Nanobody variants against a phosphopantetheine attachment site

The target is the phosphopantetheine attachment site from Alphaproteobacteria, with this sequence: MPAHDLTPRRCWDALLEAVTEILDDLGEEPGDMTRQTQINADLGLSSVEAIHLAITLENRLHIALRFEDLAVRDGDYVDDLALGEIHDFVLKSADIAVEAE

The starting nanobody, numbered sequentially along its chain: QVQLQESGGGLVQAGGSLRLSCAASGNISGIEGIGWYRQAPGKERELVASISNRGRTFYADSVKGRFTISRDNAKNTVYLQMNSLKPEDTAVYYCAALDGSLGPFLALFRGEFDYWGQGTQVTVSS

Predicted starting complex, target first:
């Protein structure tokens, strides 16, 4: 359990580790993952796995993430998420918590 | 439209085992996953384990290595084998199902599964 400040690199690594853990449970190996990688279209993660990912991220990063803030893009519910979008959201949430010092 | 019936709860000594069952019925063709939540008195519900239609499993860190979720597709039944039980596992355990036909990430944004059973009490005494 990390006790130090979160950085963009650590948040990205935590995201990739969480995705990799979920895919390992299915015997699948992820290809190269980038900011453009879509969790449903490219990785095959469904609603169940998305909930698993969200819980895993909150646990590893020890922050509260309000995933409902990702629900709407341009007035419509999103139907997929890129890893970069999730990373940006995590950084935004962590910056708010860190800046309160 | 989806009904979930839990069974198998009860009183057990610490270190013991229980097996919970969740039978699903009704219009289950859109269900993407079934899982177990638990709620101890005065606490919020937490997802303990789940299994997807594709066989992907999830376990909360607090139960990993002790609990095993499995599915019998012929009976539309999901099982939670709970071993090495601790007093901290005492809770009402709820079976819940995720309806994927409502949208690929709707449950993530709502924070919980869509259909719920009535709950079964698990009590672990020291």
């Amino acid at each position: 359990m990390p006790a130090h400040d979160l950085t963009p690199r650590r948040c990205w690594d935590a995201l990739l580790e969480a995705v990799t853990e979920i895919l390992d449970d299915l015997g699948e190996e992820p290809g190269d993952m980038t900011r453009q990688t879509q969790i449903n279209a490219d990785l095959g993660l469904s609603s169940v796995e998305a909930i698993h990912l969200a819980i895993t991220l909150e646990n590893r990063l020890h922050i509260a993430l309000r995933f409902e803030d990702l629900a709407v893009r341009d007035g419509d519910y999103v139907d997929d998420l890129a890893l970069g979008e999730i990373h940006d959201f995590v950084l935004k949430s962590a910056d708010i918590a860190v800046e309160a010092e | 439209q989806v009904q979930l019936q839990e069974s198998g709860g009860g009183l057990v000594q610490a270190g013991g085992s229980l097996r919970l069952s969740c039978a699903a019925s009704g219009n289950i063709s859109g269900i993407e996953g079934i899982g177990w939540y638990r709620q101890a008195p005065g606490k919020e519900r937490e997802l303990v384990a789940s299994i997807s239609n594709r066989g992907r499993t999830f376990y909360a860190d607090s139960v990993k290595g002790r609990f095993t979720i499995s599915r019998d597709n012929a009976k539309n039944t999901v099982y939670l084998q709970m071993n090495s039980l601790k007093p901290e596992d005492t809770a009402v355990y709820y079976c819940a199902a995720l309806d994927g036909s409502l949208g690929p990430f709707l449950a993530l944004f709502r924070g919980e599964f869509d259909y719920w059973g009535q709950g079964t009490q698990v009590t672990v005494s020291s």

All structures and all changes in binding here come from prediction, not experiment.

The first variant carries F109Y in the binder's CDR3. F109 has no assignable contacts, because the starting design cannot be placed reliably on the target. Predicted binding is improved, and this becomes the running best. Y109 rests against target V72 and Y77. The ring probably suits these loop side chains while the hydroxyl makes an exposed edge more polar, though the contacts show no specific role for it.

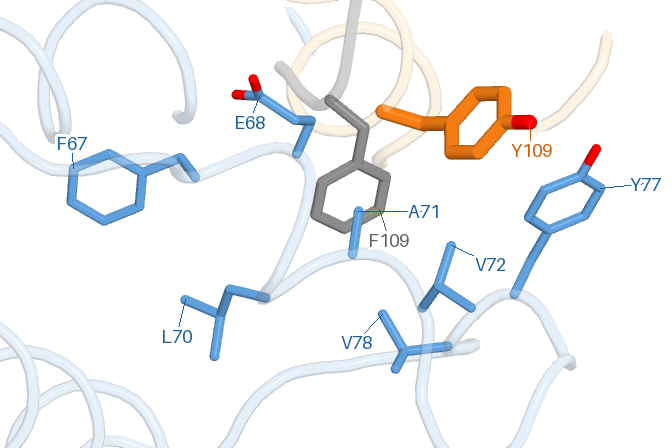
F109Y near target V72 and Y77, with the old side chain in gray, the new one in orange and target residues in blue. Here and below, any dashes link polar atoms that lie close in one sampled model; the description keeps to bonds found in a majority of the models.

F105I changes a CDR3 phenylalanine that touches target I39, N40, A50, D79 and D80. The swap is computed to be favorable and is kept. I105 keeps D80 but otherwise has new partners, A71, V78 and L81, whose aliphatic surfaces may fit a compact branched chain better than a flat ring. Elsewhere, binder E32 gains a hydrogen bond to the backbone of target V48, and binder R56 loses a salt bridge to target E28.

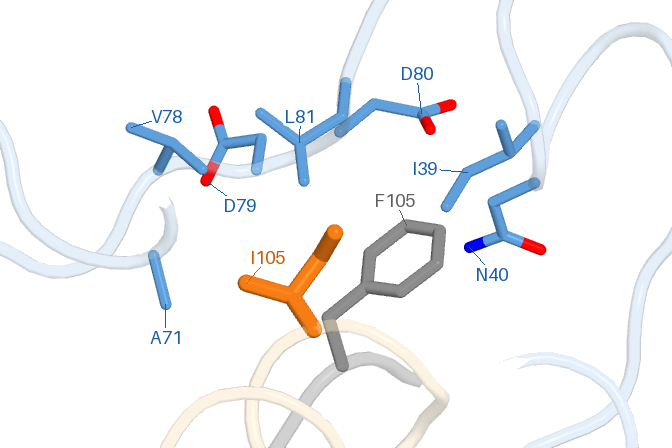
F105I with target I39, N40, A71, V78, D80 and L81.

L108F replaces the CDR3 leucine that lies against target A50 and F67. This variant underperforms the running best in silico. F108 keeps A50 and reaches L53, A54, L57, L81, I86 and F89, but it leaves F67, the pose shifts, and binder E32 loses its bond to target V48. The ring seems to fit only at the expense of neighboring contacts.

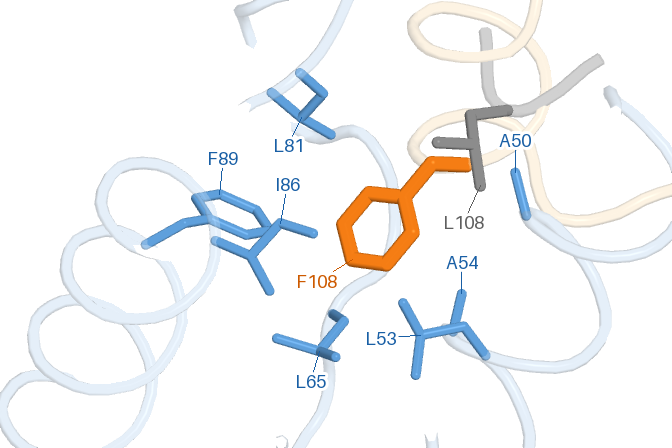
L108F among target A50, L53, A54, L81, I86 and F89.

In CDR2, F58L alters a residue that contacts H52 and I55 on a target helix. The result is a poorer predicted binder. L58 touches the same residues, perhaps covering them less well than a ring does. Other contacts rearrange too, with binder L108 leaving target F67 and binder G100 losing its hydrogen bond to target S47.

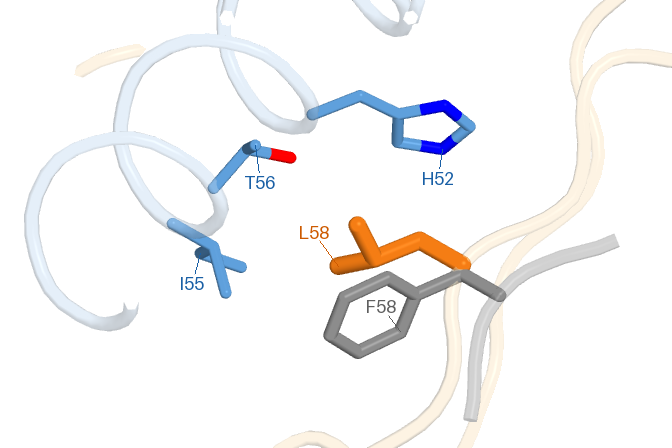
F58L beside target H52, I55 and T56.

G100S adds a side chain to the CDR3 glycine whose backbone hydrogen-bonds to target S47. Predicted binding is sharply reduced. The variant has no dependable placement on the target, so contacts cannot explain the result. The loop may need a backbone shape that glycine adopts more easily than serine.

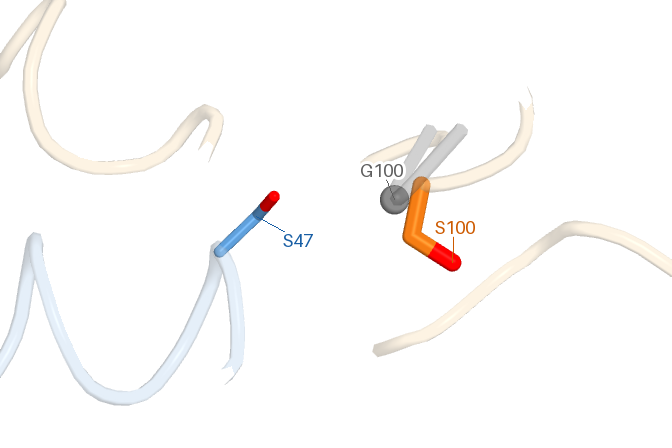
G100S overlaid on the earlier design's pose, near target S47.

A107S puts a hydroxyl on the CDR3 alanine that sits against target S47 and I51. It is computed to be strongly unfavorable. S107 forms a hydrogen bond to S47 but no longer touches I51, and binder G100 loses its own bond to S47. This spot probably suits a small nonpolar group, with the added bond a poor return for burying a hydroxyl.

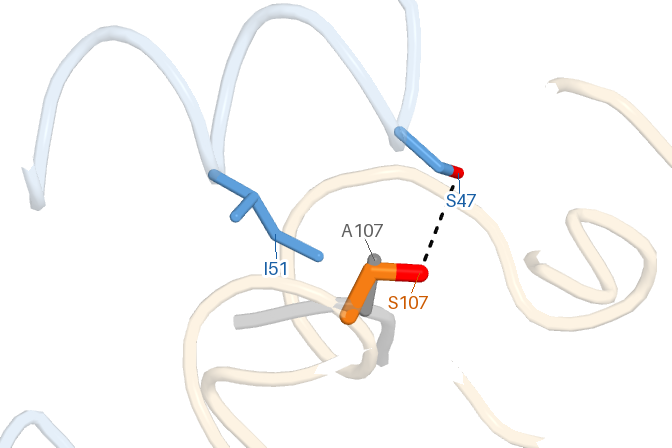
A107S with target S47 and I51.

L108Y exchanges the leucine next to target A50 and F67 for tyrosine. Predicted binding is reduced. Y108 contacts A50, L53, A54, L81 and I86 but not F67, while binder E32 and G100 lose hydrogen bonds to target V48 and S47. As with phenylalanine, the extra bulk appears to disturb the surrounding interface.

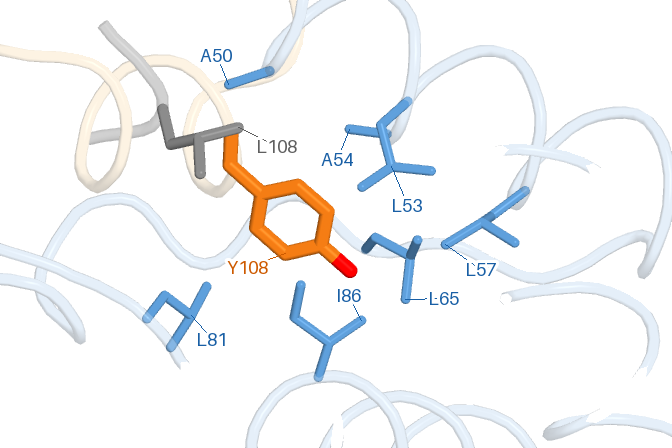
L108Y among target A50, L53, A54, L81 and I86.

G103L changes another CDR3 glycine that bonds through its backbone to target S47. This variant is a far poorer predicted binder. No reliable complex emerges, which leaves the cause uncertain. Leucine could crowd the close approach to S47 or restrict the turn of the loop.

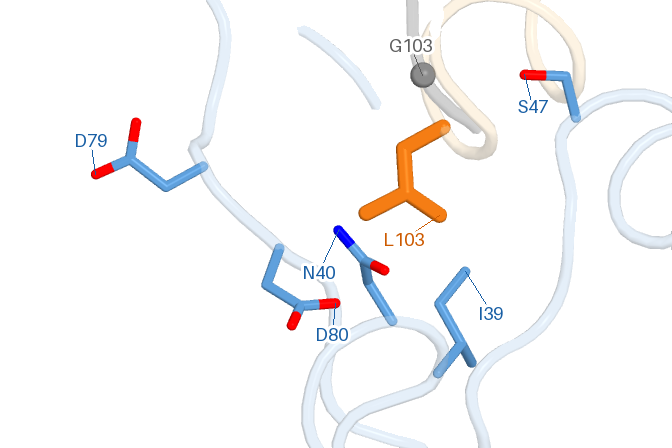
G103L superimposed on the earlier design's pose, near target I39, N40, S47 and D80.

L98H acts near the start of CDR3, where leucine touches target S47, V48 and I51. The swap is computed to be unfavorable. H98 keeps these neighbors and adds a hydrogen bond to S47, yet binder G100 and G103 both lose theirs to that serine. A polar ring likely matches V48 and I51 poorly and may upset the bonding around S47.

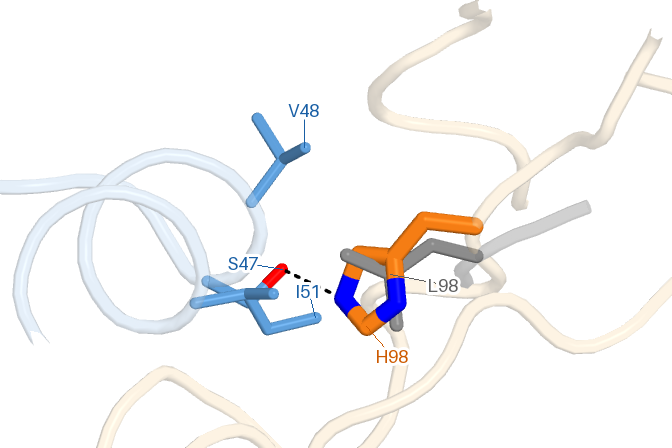
L98H against target S47, V48 and I51.

R56Y replaces the CDR2 arginine that contacts target I22 and forms a salt bridge with D25. It underperforms in silico. Y56 spreads over I22, D25, L26, E49 and H52, but the salt bridge is gone, as are hydrogen bonds from binder E32 and G100. Wider contact apparently does not replace a positive charge on this acidic surface.

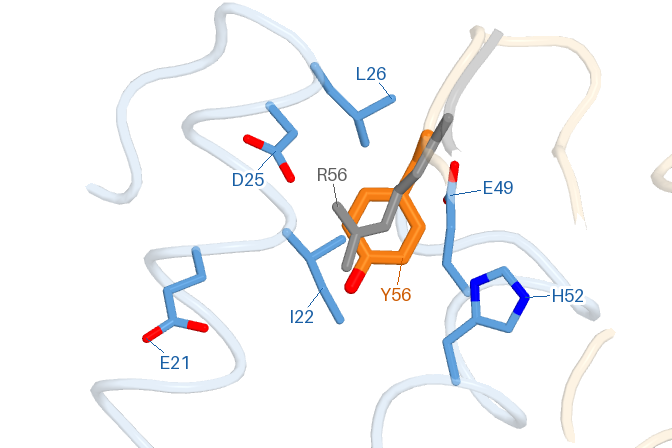
R56Y with target I22, D25, L26, E49 and H52.

L106V shortens a CDR3 residue whose partner is target Y77. The variant outperforms the running best in silico and takes its place. V106 still touches Y77, and binder I105 now reaches that ring too, although binder G100 loses its bond to target S47. The smaller side chain may let the loop settle closer to Y77.

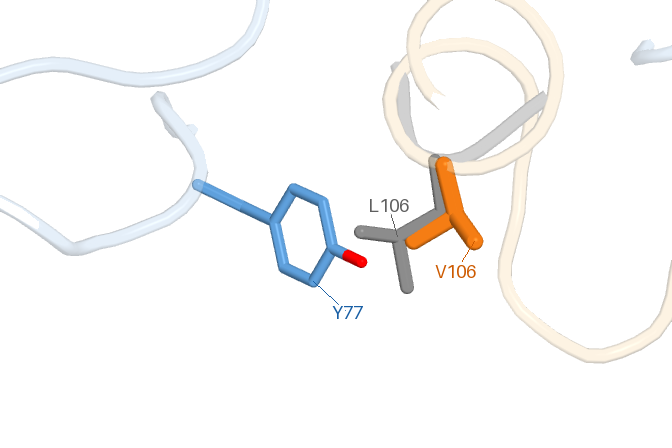
L106V next to target Y77.

L98I substitutes an isomer for the leucine on target S47, V48 and I51. This gives a better predicted binder, and the swap is carried forward. I98 has the same partners, so the contacts alone do not explain the gain. Isoleucine preserves the nonpolar character that histidine lacked, and its branching may fit the helix more closely.

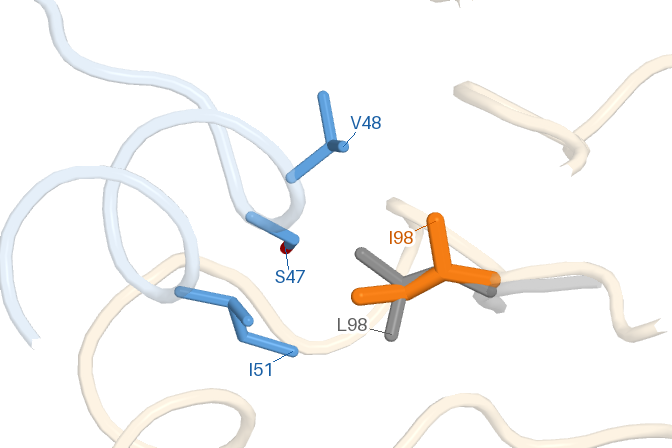
L98I against target S47, V48 and I51.

A107T enlarges the alanine facing target S47 and I51. Predicted binding is greatly reduced. T107 keeps both contacts and hydrogen-bonds to S47, but binder E32 loses a bond to target S46 and binder F113 leaves target V48. Taken with the serine result, this suggests little tolerance here for a larger, polar side chain.

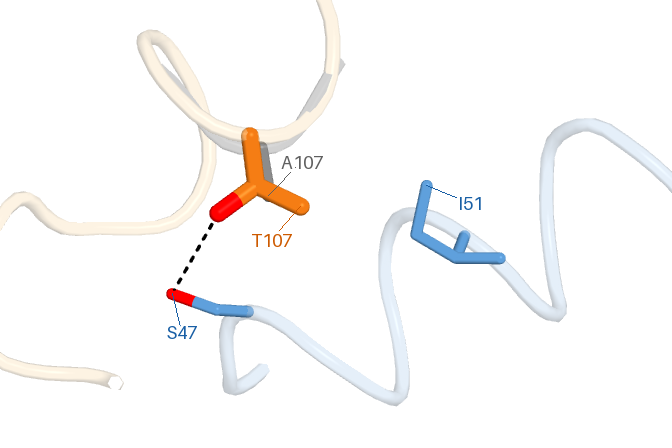
A107T with target S47 and I51.

R56V puts a short, neutral residue in place of the arginine that touches target I22 and pairs with D25. The swap is computed to be highly unfavorable. V56 contacts D25, L26 and E49 but loses I22 and the salt bridge, and binder E32 gives up bonds to target S46 and V48. Both replacements for R56 remove the charge, and valine's shorter reach may explain its larger penalty.

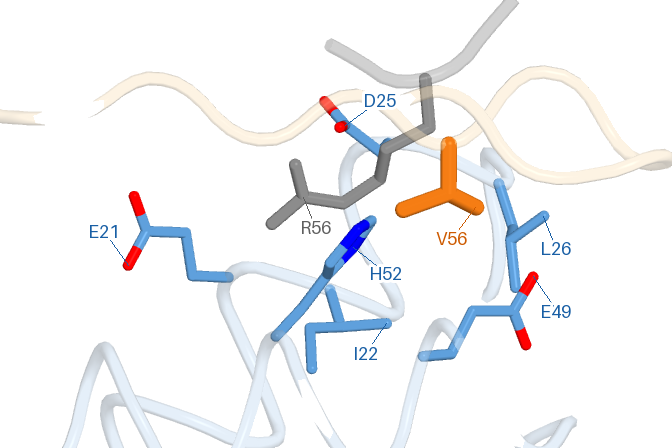
R56V with target I22, D25, L26 and E49.

I105T changes the isoleucine now surrounded by target A71, Y77, V78, D80 and L81. It underperforms by a wide margin in silico. T105 gains a hydrogen bond to the V78 backbone but loses A71 and Y77, and binder I98 separates from target I51. The bond probably cannot make up for the missing hydrophobic surface.

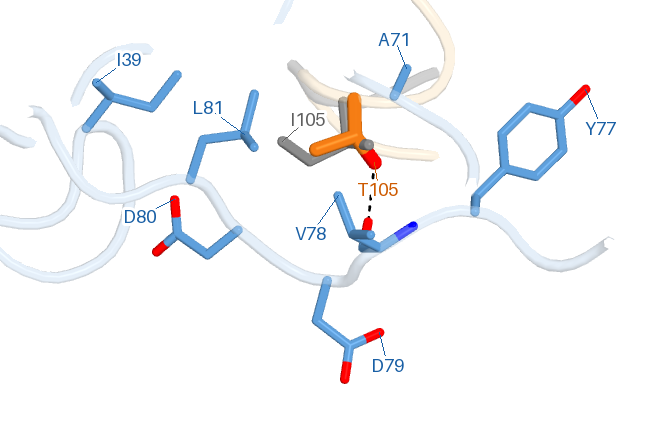
I105T among target A71, Y77, V78, D80 and L81.

F113L swaps the late CDR3 phenylalanine that covers target V48 and I51. The outcome is a much poorer predicted binder. Its position on the target cannot be determined with confidence. The ring may be needed to cover this hydrophobic patch or to support the long CDR3, but no contacts are available to decide.

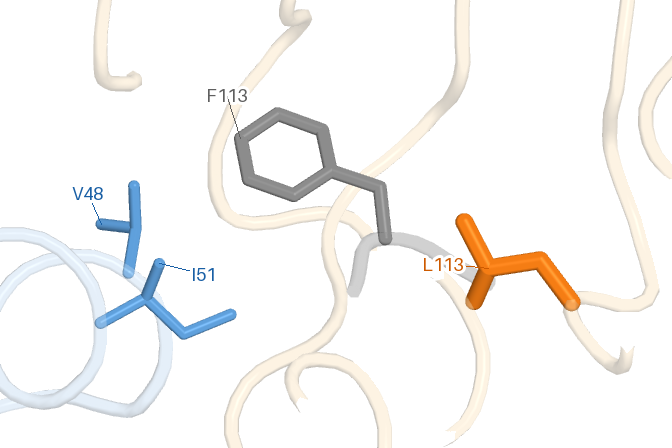
F113L placed on the earlier design's pose, beside target V48 and I51.

L108Y is now tested on a running best that includes V106 and I98, with L108 still touching target A50 and F67. Predicted binding is severely reduced. This time the variant has no trustworthy binding arrangement. The intervening swaps may have left the loop less able to accommodate a ring.

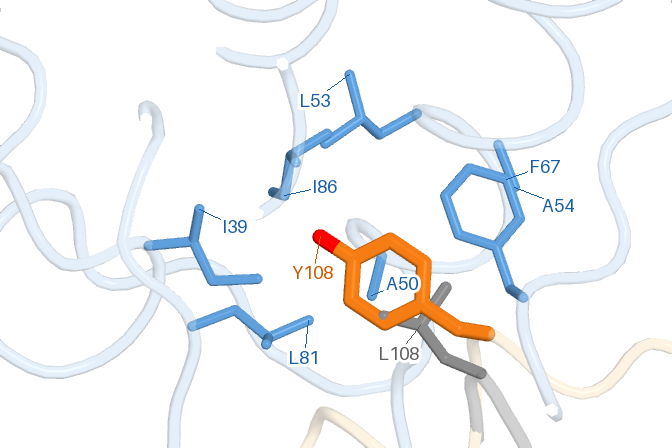
L108Y near target A50, L53, A54, F67 and L81.

L108T makes that same leucine, the partner of target A50 and F67, smaller and more polar. It is computed to be very unfavorable. Again the binder cannot be reliably positioned. Threonine probably underfills a hydrophobic site that the aromatic residues overfill.

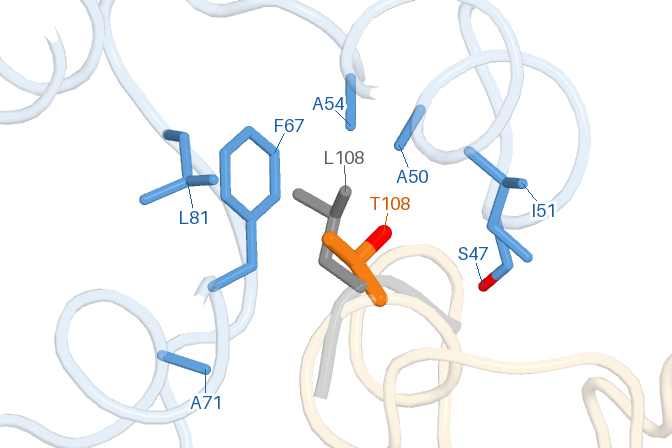
L108T near target A50, I51, A54, F67 and L81.

I105V trims one carbon from the isoleucine contacting target A71, Y77, V78, D80 and L81. The variant heavily underperforms in silico. V105 keeps all of these except Y77, while binder E32 loses its bond to target S46 and binder I98 leaves target I51. Since valine is nonpolar, insufficient reach is a plausible problem shared with threonine.

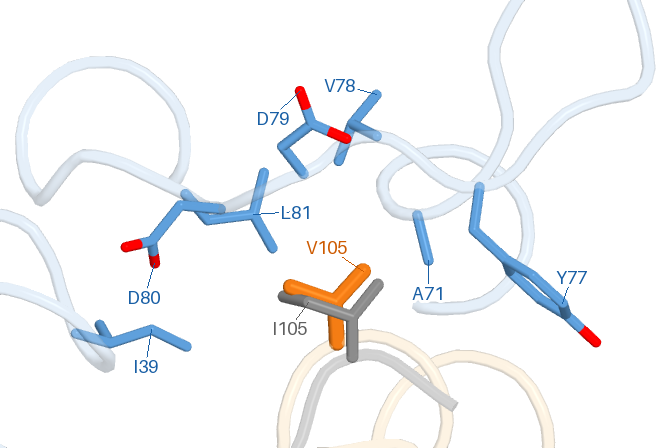
I105V among target A71, Y77, V78, D80 and L81.

The best design overall is L98I+F105I+L106V+F109Y, a far better predicted binder than the start, with a confidently modelled interface. Its sequence is: QVQLQESGGGLVQAGGSLRLSCAASGNISGIEGIGWYRQAPGKERELVASISNRGRTFYADSVKGRFTISRDNAKNTVYLQMNSLKPEDTAVYYCAAIDGSLGPIVALYRGEFDYWGQGTQVTVSS

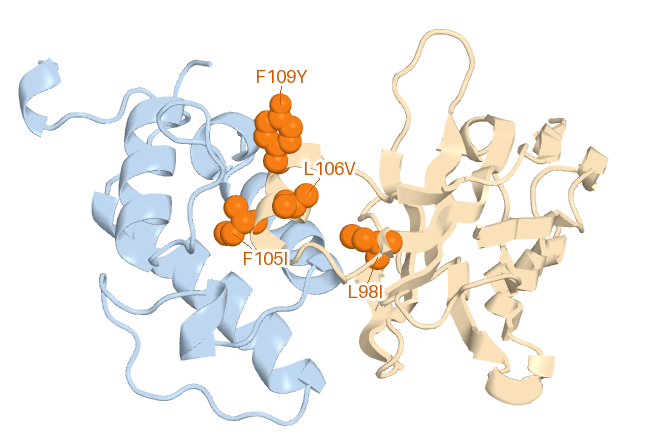
The final complex, with the target in pale blue, the binder in pale orange and side chains that differ from the start as orange spheres.

The predictions favor a CDR3 that covers this target with nonpolar side chains of closely matched size. Against target S47, V48 and I51, they prefer binder I98, a small A107 and an aromatic F113. Target A50 and F67 suit L108 better than a ring or a threonine. At the target's A71 and Y77 to L81 region, isoleucine at binder 105 beats both larger and smaller residues, with V106 and Y109 flanking target Y77.

The favored polar contacts come from binder E32 in CDR1, which bonds to target S46 and the backbone of S47 and V48, from the G103 backbone at target S47, and from R56, which supplies a long, positive side chain for target D25. An aromatic F58 is preferred over target H52 and I55, where binder S50 and framework L47 also make contact, though neither was varied.

The computed results argue against replacing binder glycines 100 and 103, neutralizing R56, or placing polar side chains at 98, 105, 107 and 108. In these models, an added hydrogen bond or a broader spread of contacts does not compensate for disturbing the existing fit.